Researcher: The target is bacterial ATPase P, with the sequence MIRIDIPGYRTLNLQHLVLDYNGTLACDGQLISELIPPLRQLADNLTLHVITADTHGSAAQQLAAVSARLEVLEPNNQDVGKQRFIHQLGHDNCAAIGNGYNDHLMLRDAALGLAVIGPEAAATIALNAADTVCLSCYEALELLLRPTRLIATLRR

The starting minibinder is QSEDRFENLSPEEQELIRRIAAKFAEASGQSPEFALNHMADLLYVGFTEAELLEVVERAKEINEELNQ

Folding the sequences together gives this model.
Amino acid sequence: MIRIDIPGYRTLNLQHLVLDYNGTLACDGQLISELIPPLRQLADNLTLHVITADTHGSAAQQLAAVSARLEVLEPNNQDVGKQRFIHQLGHDNCAAIGNGYNDHLMLRDAALGLAVIGPEAAATIALNAADTVCLSCYEALELLLRPTRLIATLRR
Amino acid sequence: QSEDRFENLSPEEQELIRRIAAKFAEASGQSPEFALNHMADLLYVGFTEAELLEVVERAKEINEELNQ
Repeated sequence: MIRIDIPGYRTLNLQHLVLDYNGTLACDGQLISELIPPLRQLADNLTLHVITADTHGSAAQQLAAVSARLEVLEPNNQDVGKQRFIHQLGHDNCAAIGNGYNDHLMLRDAALGLAVIGPEAAATIALNAADTVCLSCYEALELLLRPTRLIATLRR
Repeated sequence: QSEDRFENLSPEEQELIRRIAAKFAEASGQSPEFALNHMADLLYVGFTEAELLEVVERAKEINEELNQ
């Protein structure tokens, strides 16, 4: 669990980190390998959940070095599917990271929503739904590892 | 960082990665090209030989789960 006290904003008690795969952890279906060390560090204190459509196991094998639970969602209504998943985990204890249109409900409802403008760009609806926007997934993970930056950005 | 990290390794590192990537390809069912590039990426981000071998064992478990 990671506890973050943000004066005038809220206290975060994070137990789960929910990450979309394509466009967030991956570019062109390939895991961004620089994300592996910070993901491993976060897995010490959070349960990591990676949302993927991959049924052939490529995402699972690319994440073999990371302790994470893979969640395969139905192809229909993925935005609602991601939202439902966050609520099933307890959305008030979730941080969520995403870039795409189908992430906006998850980013809105998570206790901390981080939108990422990564190498596959970001949907503006995702940017508007999140609590903060990062220029890379690496920097989003670093906000959770070094929350002083997050506190400075969100405090009143 | 689209650079081929395997090609930039020393000959000793290349030999290590060839050996471990062969084990990873067999364990994971992934292509030899994927295995080589992935193991080189892990070495680049700081994995030791022992940690790479642990990833190979994890890949075997994942592959067995996917094929059940």

Modeller: All structures and outcomes here are predictions from models, and none has been checked by experiment.

Researcher: What does F24L+Q30E+I62Q+N63H do? Binder F24 and N63 graze target Q61, Q30 rests against it, and I62 covers target A60, Q61 and A64.

Modeller: It underperforms the starting design, our reference, by a wide margin in silico, and no reliable complex emerges. A polar glutamine at binder position 62 may suit the target's alanines poorly, though the mutations can't be judged separately.

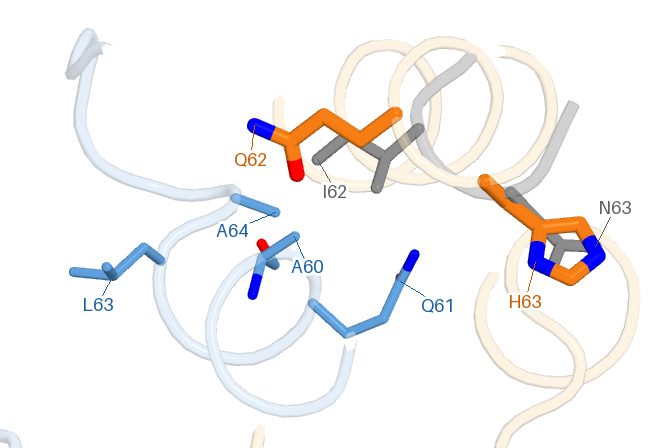
I62Q and N63H near target A60, Q61, L63 and A64, with old side chains gray, new ones orange and target residues blue. The close-ups each come from a single predicted structure, whose polar contacts are dashed; the text counts only contacts that most of the models share.

Researcher: And A59L+I62V? The binder's A59 has a backbone hydrogen bond with target Q61, beside the patch that I62 covers.

Modeller: The calculation disfavors it, and its placement is uncertain. Leucine might crowd that bond, while the shorter valine might fall short of the alanines.

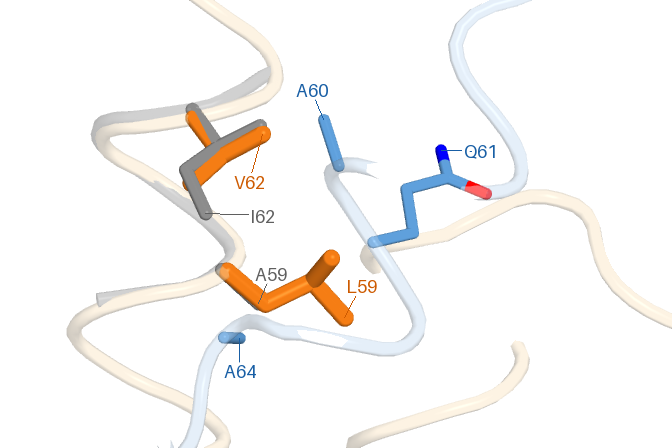
I62V and A59L with target A60, Q61 and A64.

Researcher: In R5M+F34D, binder R5 starts with a hydrogen bond to target S33 and a salt bridge to E34, and binder F34 lies against target Q62.

Modeller: This mutant falls far behind in silico, with no dependable binding mode. Methionine cannot form a salt bridge and aspartate lacks the ring's broad surface, so either could be responsible.

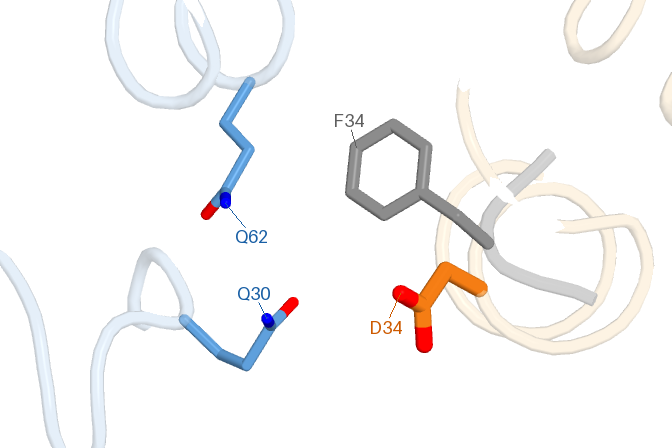
F34D beside target Q30 and Q62.

Researcher: What about F34P+I62E, replacing the ring on target Q62 and the isoleucine over target A60, Q61 and A64?

Modeller: It is strongly disfavored, and the model cannot settle on a complex. Proline may distort the binder's third helix, and glutamate would bring a charge to a largely nonpolar patch.

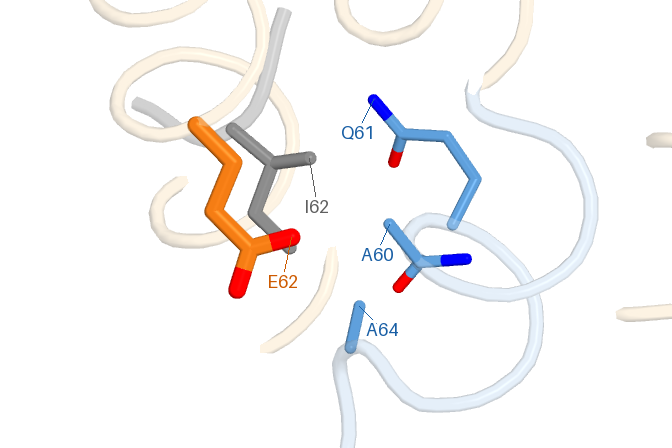
I62E overlaid on the reference pose, by target A60, Q61 and A64.

Researcher: How does Q1P+R5Y+L42K+A59G fare? Binder Q1 has no lasting contact, R5 bonds to target S33 and E34, L42 brushes target I36 and A65, and A59 has its backbone bond to target Q61.

Modeller: It underperforms badly in silico, without a trustworthy pose. Plausible causes are losing the arginine's charge and putting lysine near nonpolar target residues.

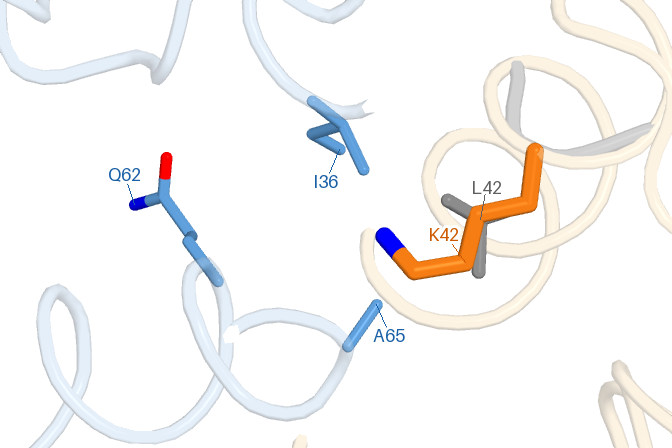
L42K overlaid on the reference pose, near target I36, Q62 and A65.

Researcher: Consider R5Q+S28N+V45T+L66I. Besides R5's bonds to target S33 and E34, binder S28 touches target Q61, V45 meets S33 and P37, and L66 meets G57.

Modeller: The calculation favors the reference. Binder Q5 loses steady contact, T45 keeps only target P37, and N28 and I66 retain the old partners. Binder Q30 gains hydrogen bonds to target Q61 and Q62, and binder F34 reaches the target's own Q30. However, binder H38 leaves target Q62, F47 leaves A65, and A59's backbone bond disappears. The losses apparently outweigh the gains.

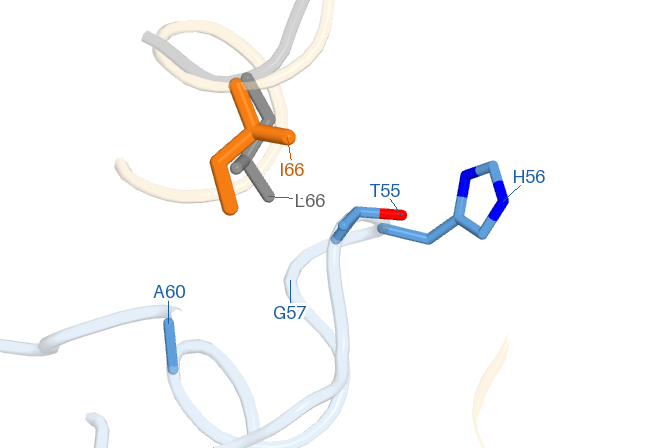
L66I near target T55, H56, G57 and A60.

Researcher: What happens with F34Y+L42F+V55I+A59I? Binder F34 sits on target Q62, L42 skims I36 and A65, V55 touches A65, and A59 bonds to Q61.

Modeller: It is heavily disfavored, and no convincing complex forms. Every replacement is larger, so together they may overfill the interface or the binder's core.

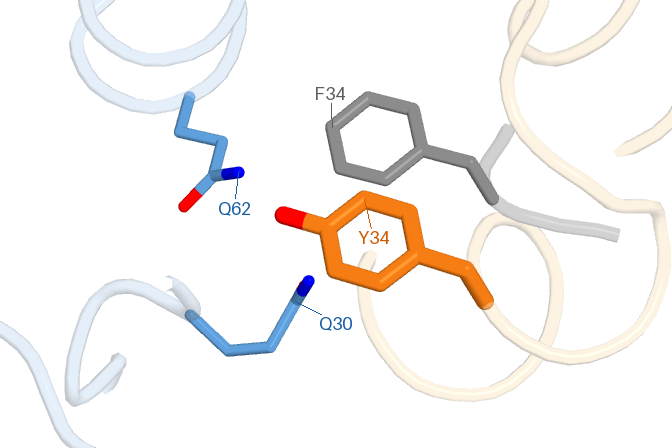
F34Y beside target Q30 and Q62.

Researcher: And A22K+H38F? Binder A22 makes no regular target contact, while H38 leans on target Q62.

Modeller: This mutant greatly outperforms the reference in silico and takes its place. Binder F38 still meets target Q62, and K22 stays off the interface. Elsewhere, binder L42 settles against target A65, V55 reaches A64, and E51 forms a salt bridge with R40. A less polar ring may seat the helices more snugly, although lysine could contribute indirectly.

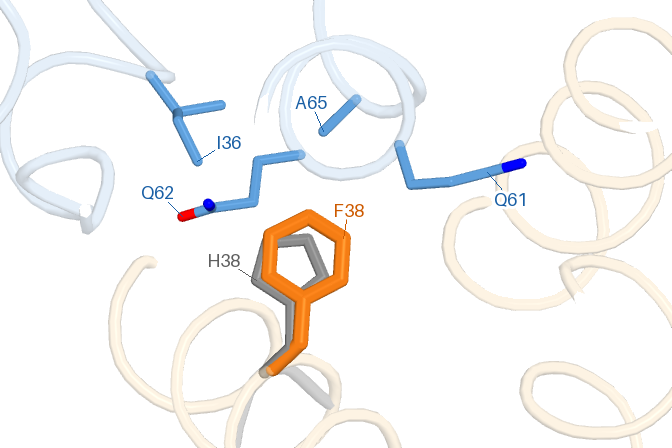
H38F among target I36, Q61, Q62 and A65.

Researcher: From there, what does R5K+Q30N do? Binder R5 engages target S33 and E34, and binder Q30 touches target Q61.

Modeller: The calculation disfavors it sharply. Binder K5 preserves the salt bridge but not the hydrogen bond to target S33. Binder N30 only grazes target S58 and Q61, though F34 gains contact with S58. Arginine's branched tip and a longer side chain at position 30 may both matter.

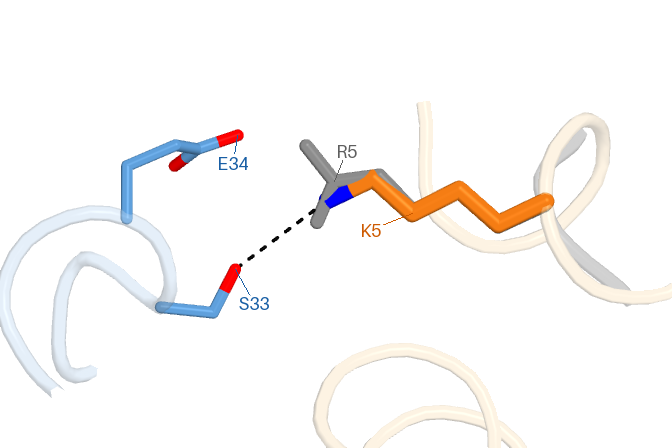
R5K with target S33 and E34.

Researcher: Take F47K+L66I. The binder's F47 spans target I36, R40 and A65, while L66 now just skims G57 and A60.

Modeller: It trails far behind in silico, with an unresolved pose. Lysine would face the like charge of target R40, which is a plausible cause.

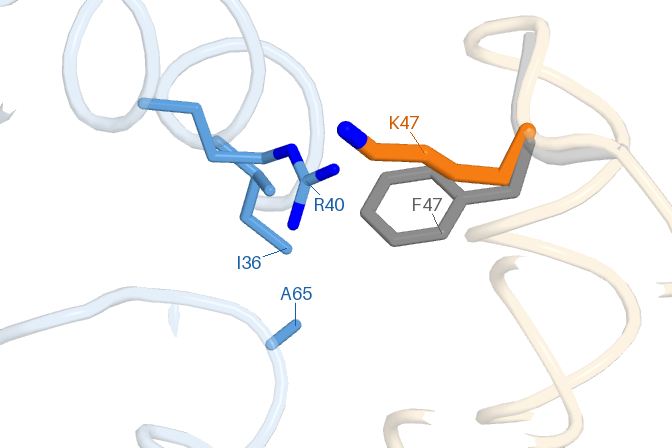
F47K overlaid on the reference pose, facing target I36, R40 and A65.

Researcher: What of F38Q+D41W+F47V+N63K? Binder F38 contacts target Q62, D41 contacts S33, F47 covers I36, R40 and A65, and N63 brushes Q61.

Modeller: It is strongly disfavored and cannot be placed reliably. Removing both rings probably costs nonpolar contact, and tryptophan may be too bulky beside target S33.

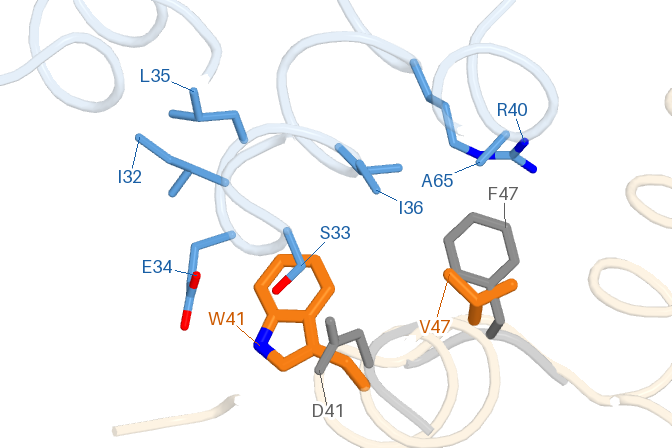
F47V and D41W overlaid on the reference pose, near target S33, I36, R40 and A65.

Researcher: How about D4Y+F24Y+Q30M+A59G? Binder D4 has no steady partner. Around target Q61, binder F24 makes glancing contact, Q30 lies alongside and A59 provides the backbone bond.

Modeller: The calculation favors this mutant, which becomes the reference. Binder Y24 hydrogen-bonds to target Q61, M30 lies against it, and G59 keeps the backbone bond, while Y4 stays uninvolved. Binder F38 gains target A64 and L66 regains G57, though S28 slips away from Q61. Tyrosine's hydroxyl suits a glutamine amide and may explain some of the gain. A59G also appeared in a losing mutant, so its own effect is unclear.

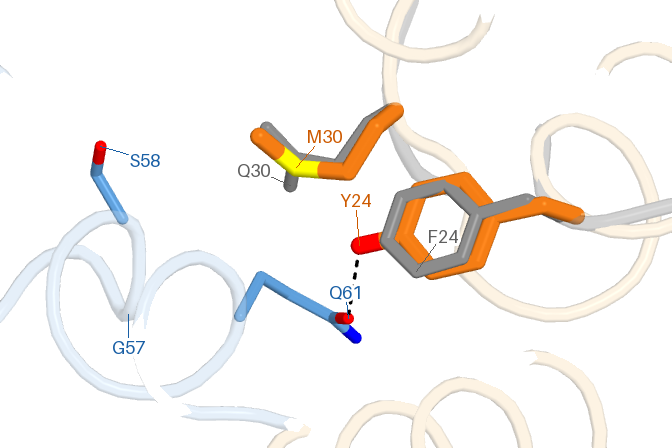
Q30M and F24Y around target G57, S58 and Q61.

Researcher: Then M30K+R58E, where binder M30 flanks target Q61 and R58 rests on target A64?

Modeller: It underperforms severely in silico, leaving no credible pose. Lysine adds a charge beside target Q61, and glutamate offers A64 less nonpolar chain than arginine does. Either might hurt.

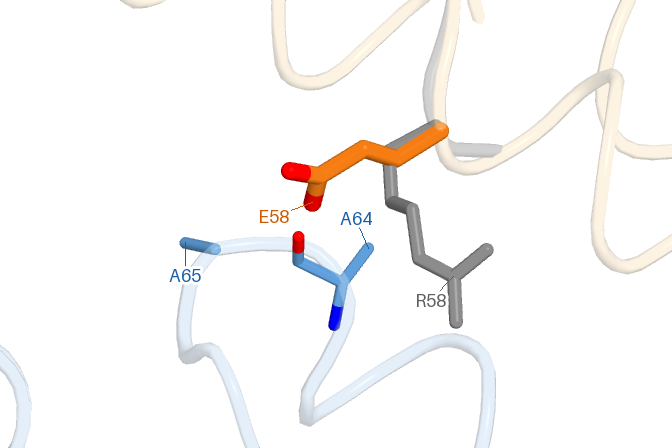
R58E overlaid on the reference pose, near target A64 and A65.

Researcher: What about S28L+N63T? Both binder residues touch target Q61 only lightly.

Modeller: The mutant is disfavored by a large margin. Binder L28 gains contact and a backbone hydrogen bond with target Q61, while T63 loses touch. Binder Y24 switches from that glutamine's side chain to its backbone, G59 loses its bond, and F38 leaves target A64. The new contacts seem to displace a better arrangement.

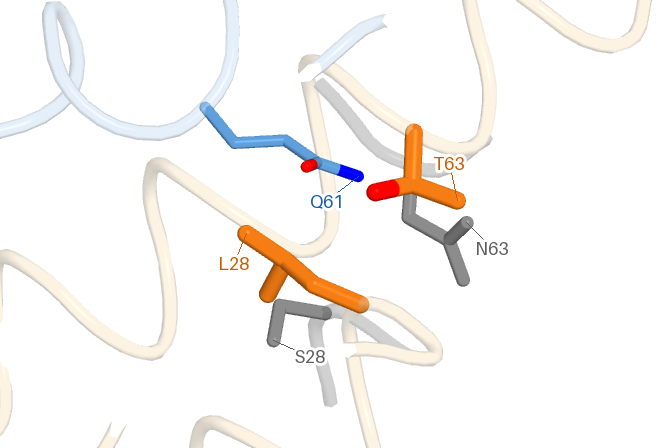
S28L and N63T beside target Q61.

Researcher: And F34A+G59K? Binder F34 lies on target Q62, and G59 has the backbone bond to target Q61.

Modeller: In silico it falls well short, and its docking is uncertain. Alanine gives up the ring's surface, and lysine may need more room than position 59 offers.

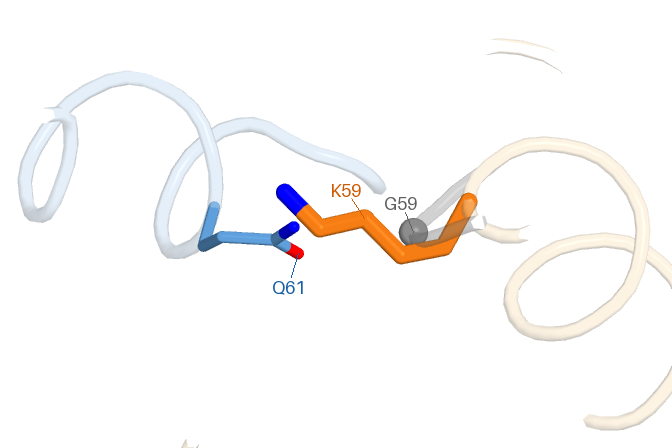
G59K overlaid on the reference pose, next to target Q61.

Researcher: How does Y24R+L42D+V45A+F47Y compare? Binder Y24 bonds to target Q61, L42 meets I36 and A65, V45 meets P37, and F47 meets I36, R40 and A65.

Modeller: The calculation strongly disfavors it and finds no dependable complex. Aspartate on a nonpolar patch is one suspect, along with reduced cover for target P37 and the loss of tyrosine's bond.

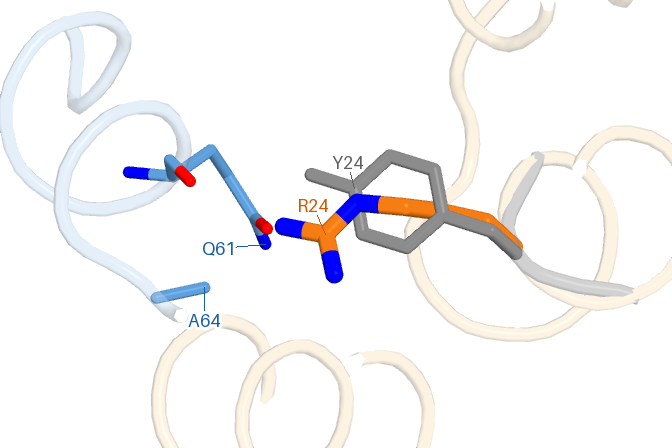
Y24R overlaid on the reference pose, near target Q61 and A64.

Researcher: What does F47L+L66Q do? Binder F47 still spans target I36, R40 and A65, and L66 touches target G57.

Modeller: It outperforms the reference in silico and replaces it. Binder Q66 hydrogen-bonds to the backbone of target T55. Binder L47 keeps only target R40, and F38 loses A64. An amide suits exposed loop backbone, so that bond may outweigh the lost packing, but neither mutation appears alone.

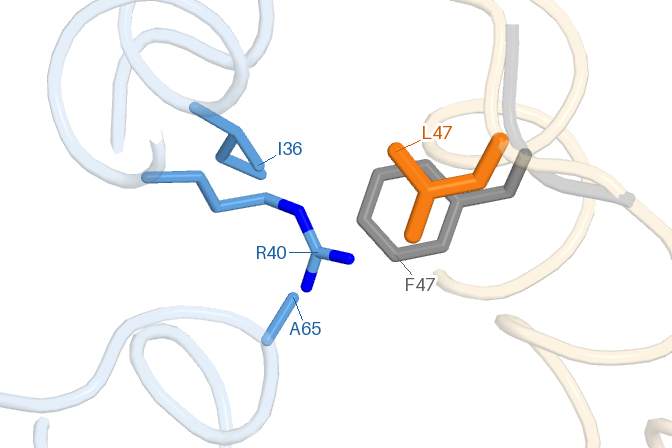
F47L with target I36, R40 and A65.

Researcher: Consider M30Y+E51D+V55A+Q66K. Binder M30 touches target Q61, E51 pairs with R40, V55 covers A64 and A65, and Q66 bonds to the T55 backbone.

Modeller: It is heavily disfavored. Yet binder Y30, D51 and A55 keep those partners, with D51 also resting against target R40. Binder K66 bonds to the backbone of target H56 instead, L47 gains I36, and I62 loses A64. Thinner cover over the alanines may contribute, but the contacts don't explain so large a drop.

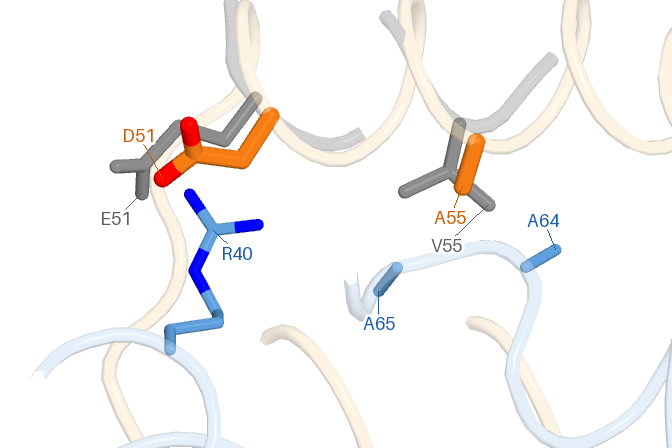
V55A and E51D near target R40, A64 and A65.

Researcher: And L42I+N63L? Binder L42 sits against target A65, and N63 grazes target Q61.

Modeller: It underperforms by a wide margin in silico, with no reliable pose. Isoleucine branches closer to the backbone and may fit poorly, or leucine may disturb the polar surroundings of target Q61.

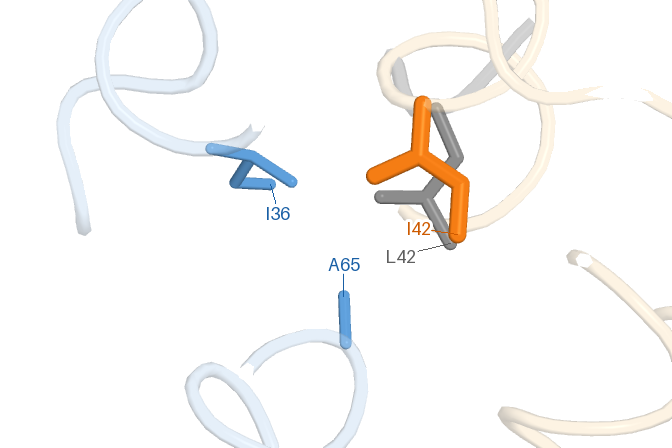
L42I near target I36 and A65.

Researcher: Which design comes out best overall?

Modeller: The one that accumulates A22K+H38F, D4Y+F24Y+Q30M+A59G and F47L+L66Q. It far outperforms the start in silico, and its interface is predicted with confidence.

Its sequence is QSEYRFENLSPEEQELIRRIAKKYAEASGMSPEFALNFMADLLYVGLTEAELLEVVERGKEINEEQNQ

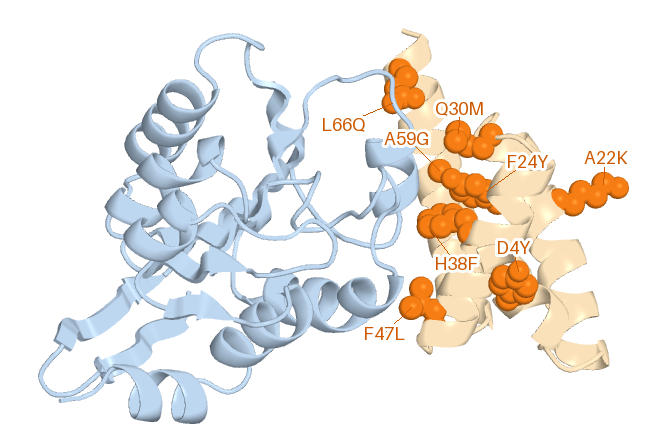
The whole final complex, with the target pale blue, the binder pale orange and side chains that differ from the start as orange spheres.

Researcher: So what does this target want from a binder?

Modeller: The predictions favor a close fit around target Q61 and Q62: hydrogen bonds from binder Y24 and the backbone of residue 59, methionine at 30, and phenylalanines at 34 and 38. They favor nonpolar cover for target A60, A64 and A65, supplied by binder L42, V55 and I62 and the long side chain of R58. Binder D41 and V45 meet target S33, V45 also covers P37, and L47 rests on R40.

Around these, the calculation favors matched polar partners: binder R5 for target S33 and E34, E51 for target R40, and Q66 for the target T55 backbone.

It disfavors mutants that put charges at the binder's packing positions 30, 34, 42, 47 or 62, enlarge residue 59, or replace R5, even with lysine. Since the mutations always come in groups, these are patterns across mutants, and no single residue's effect is isolated.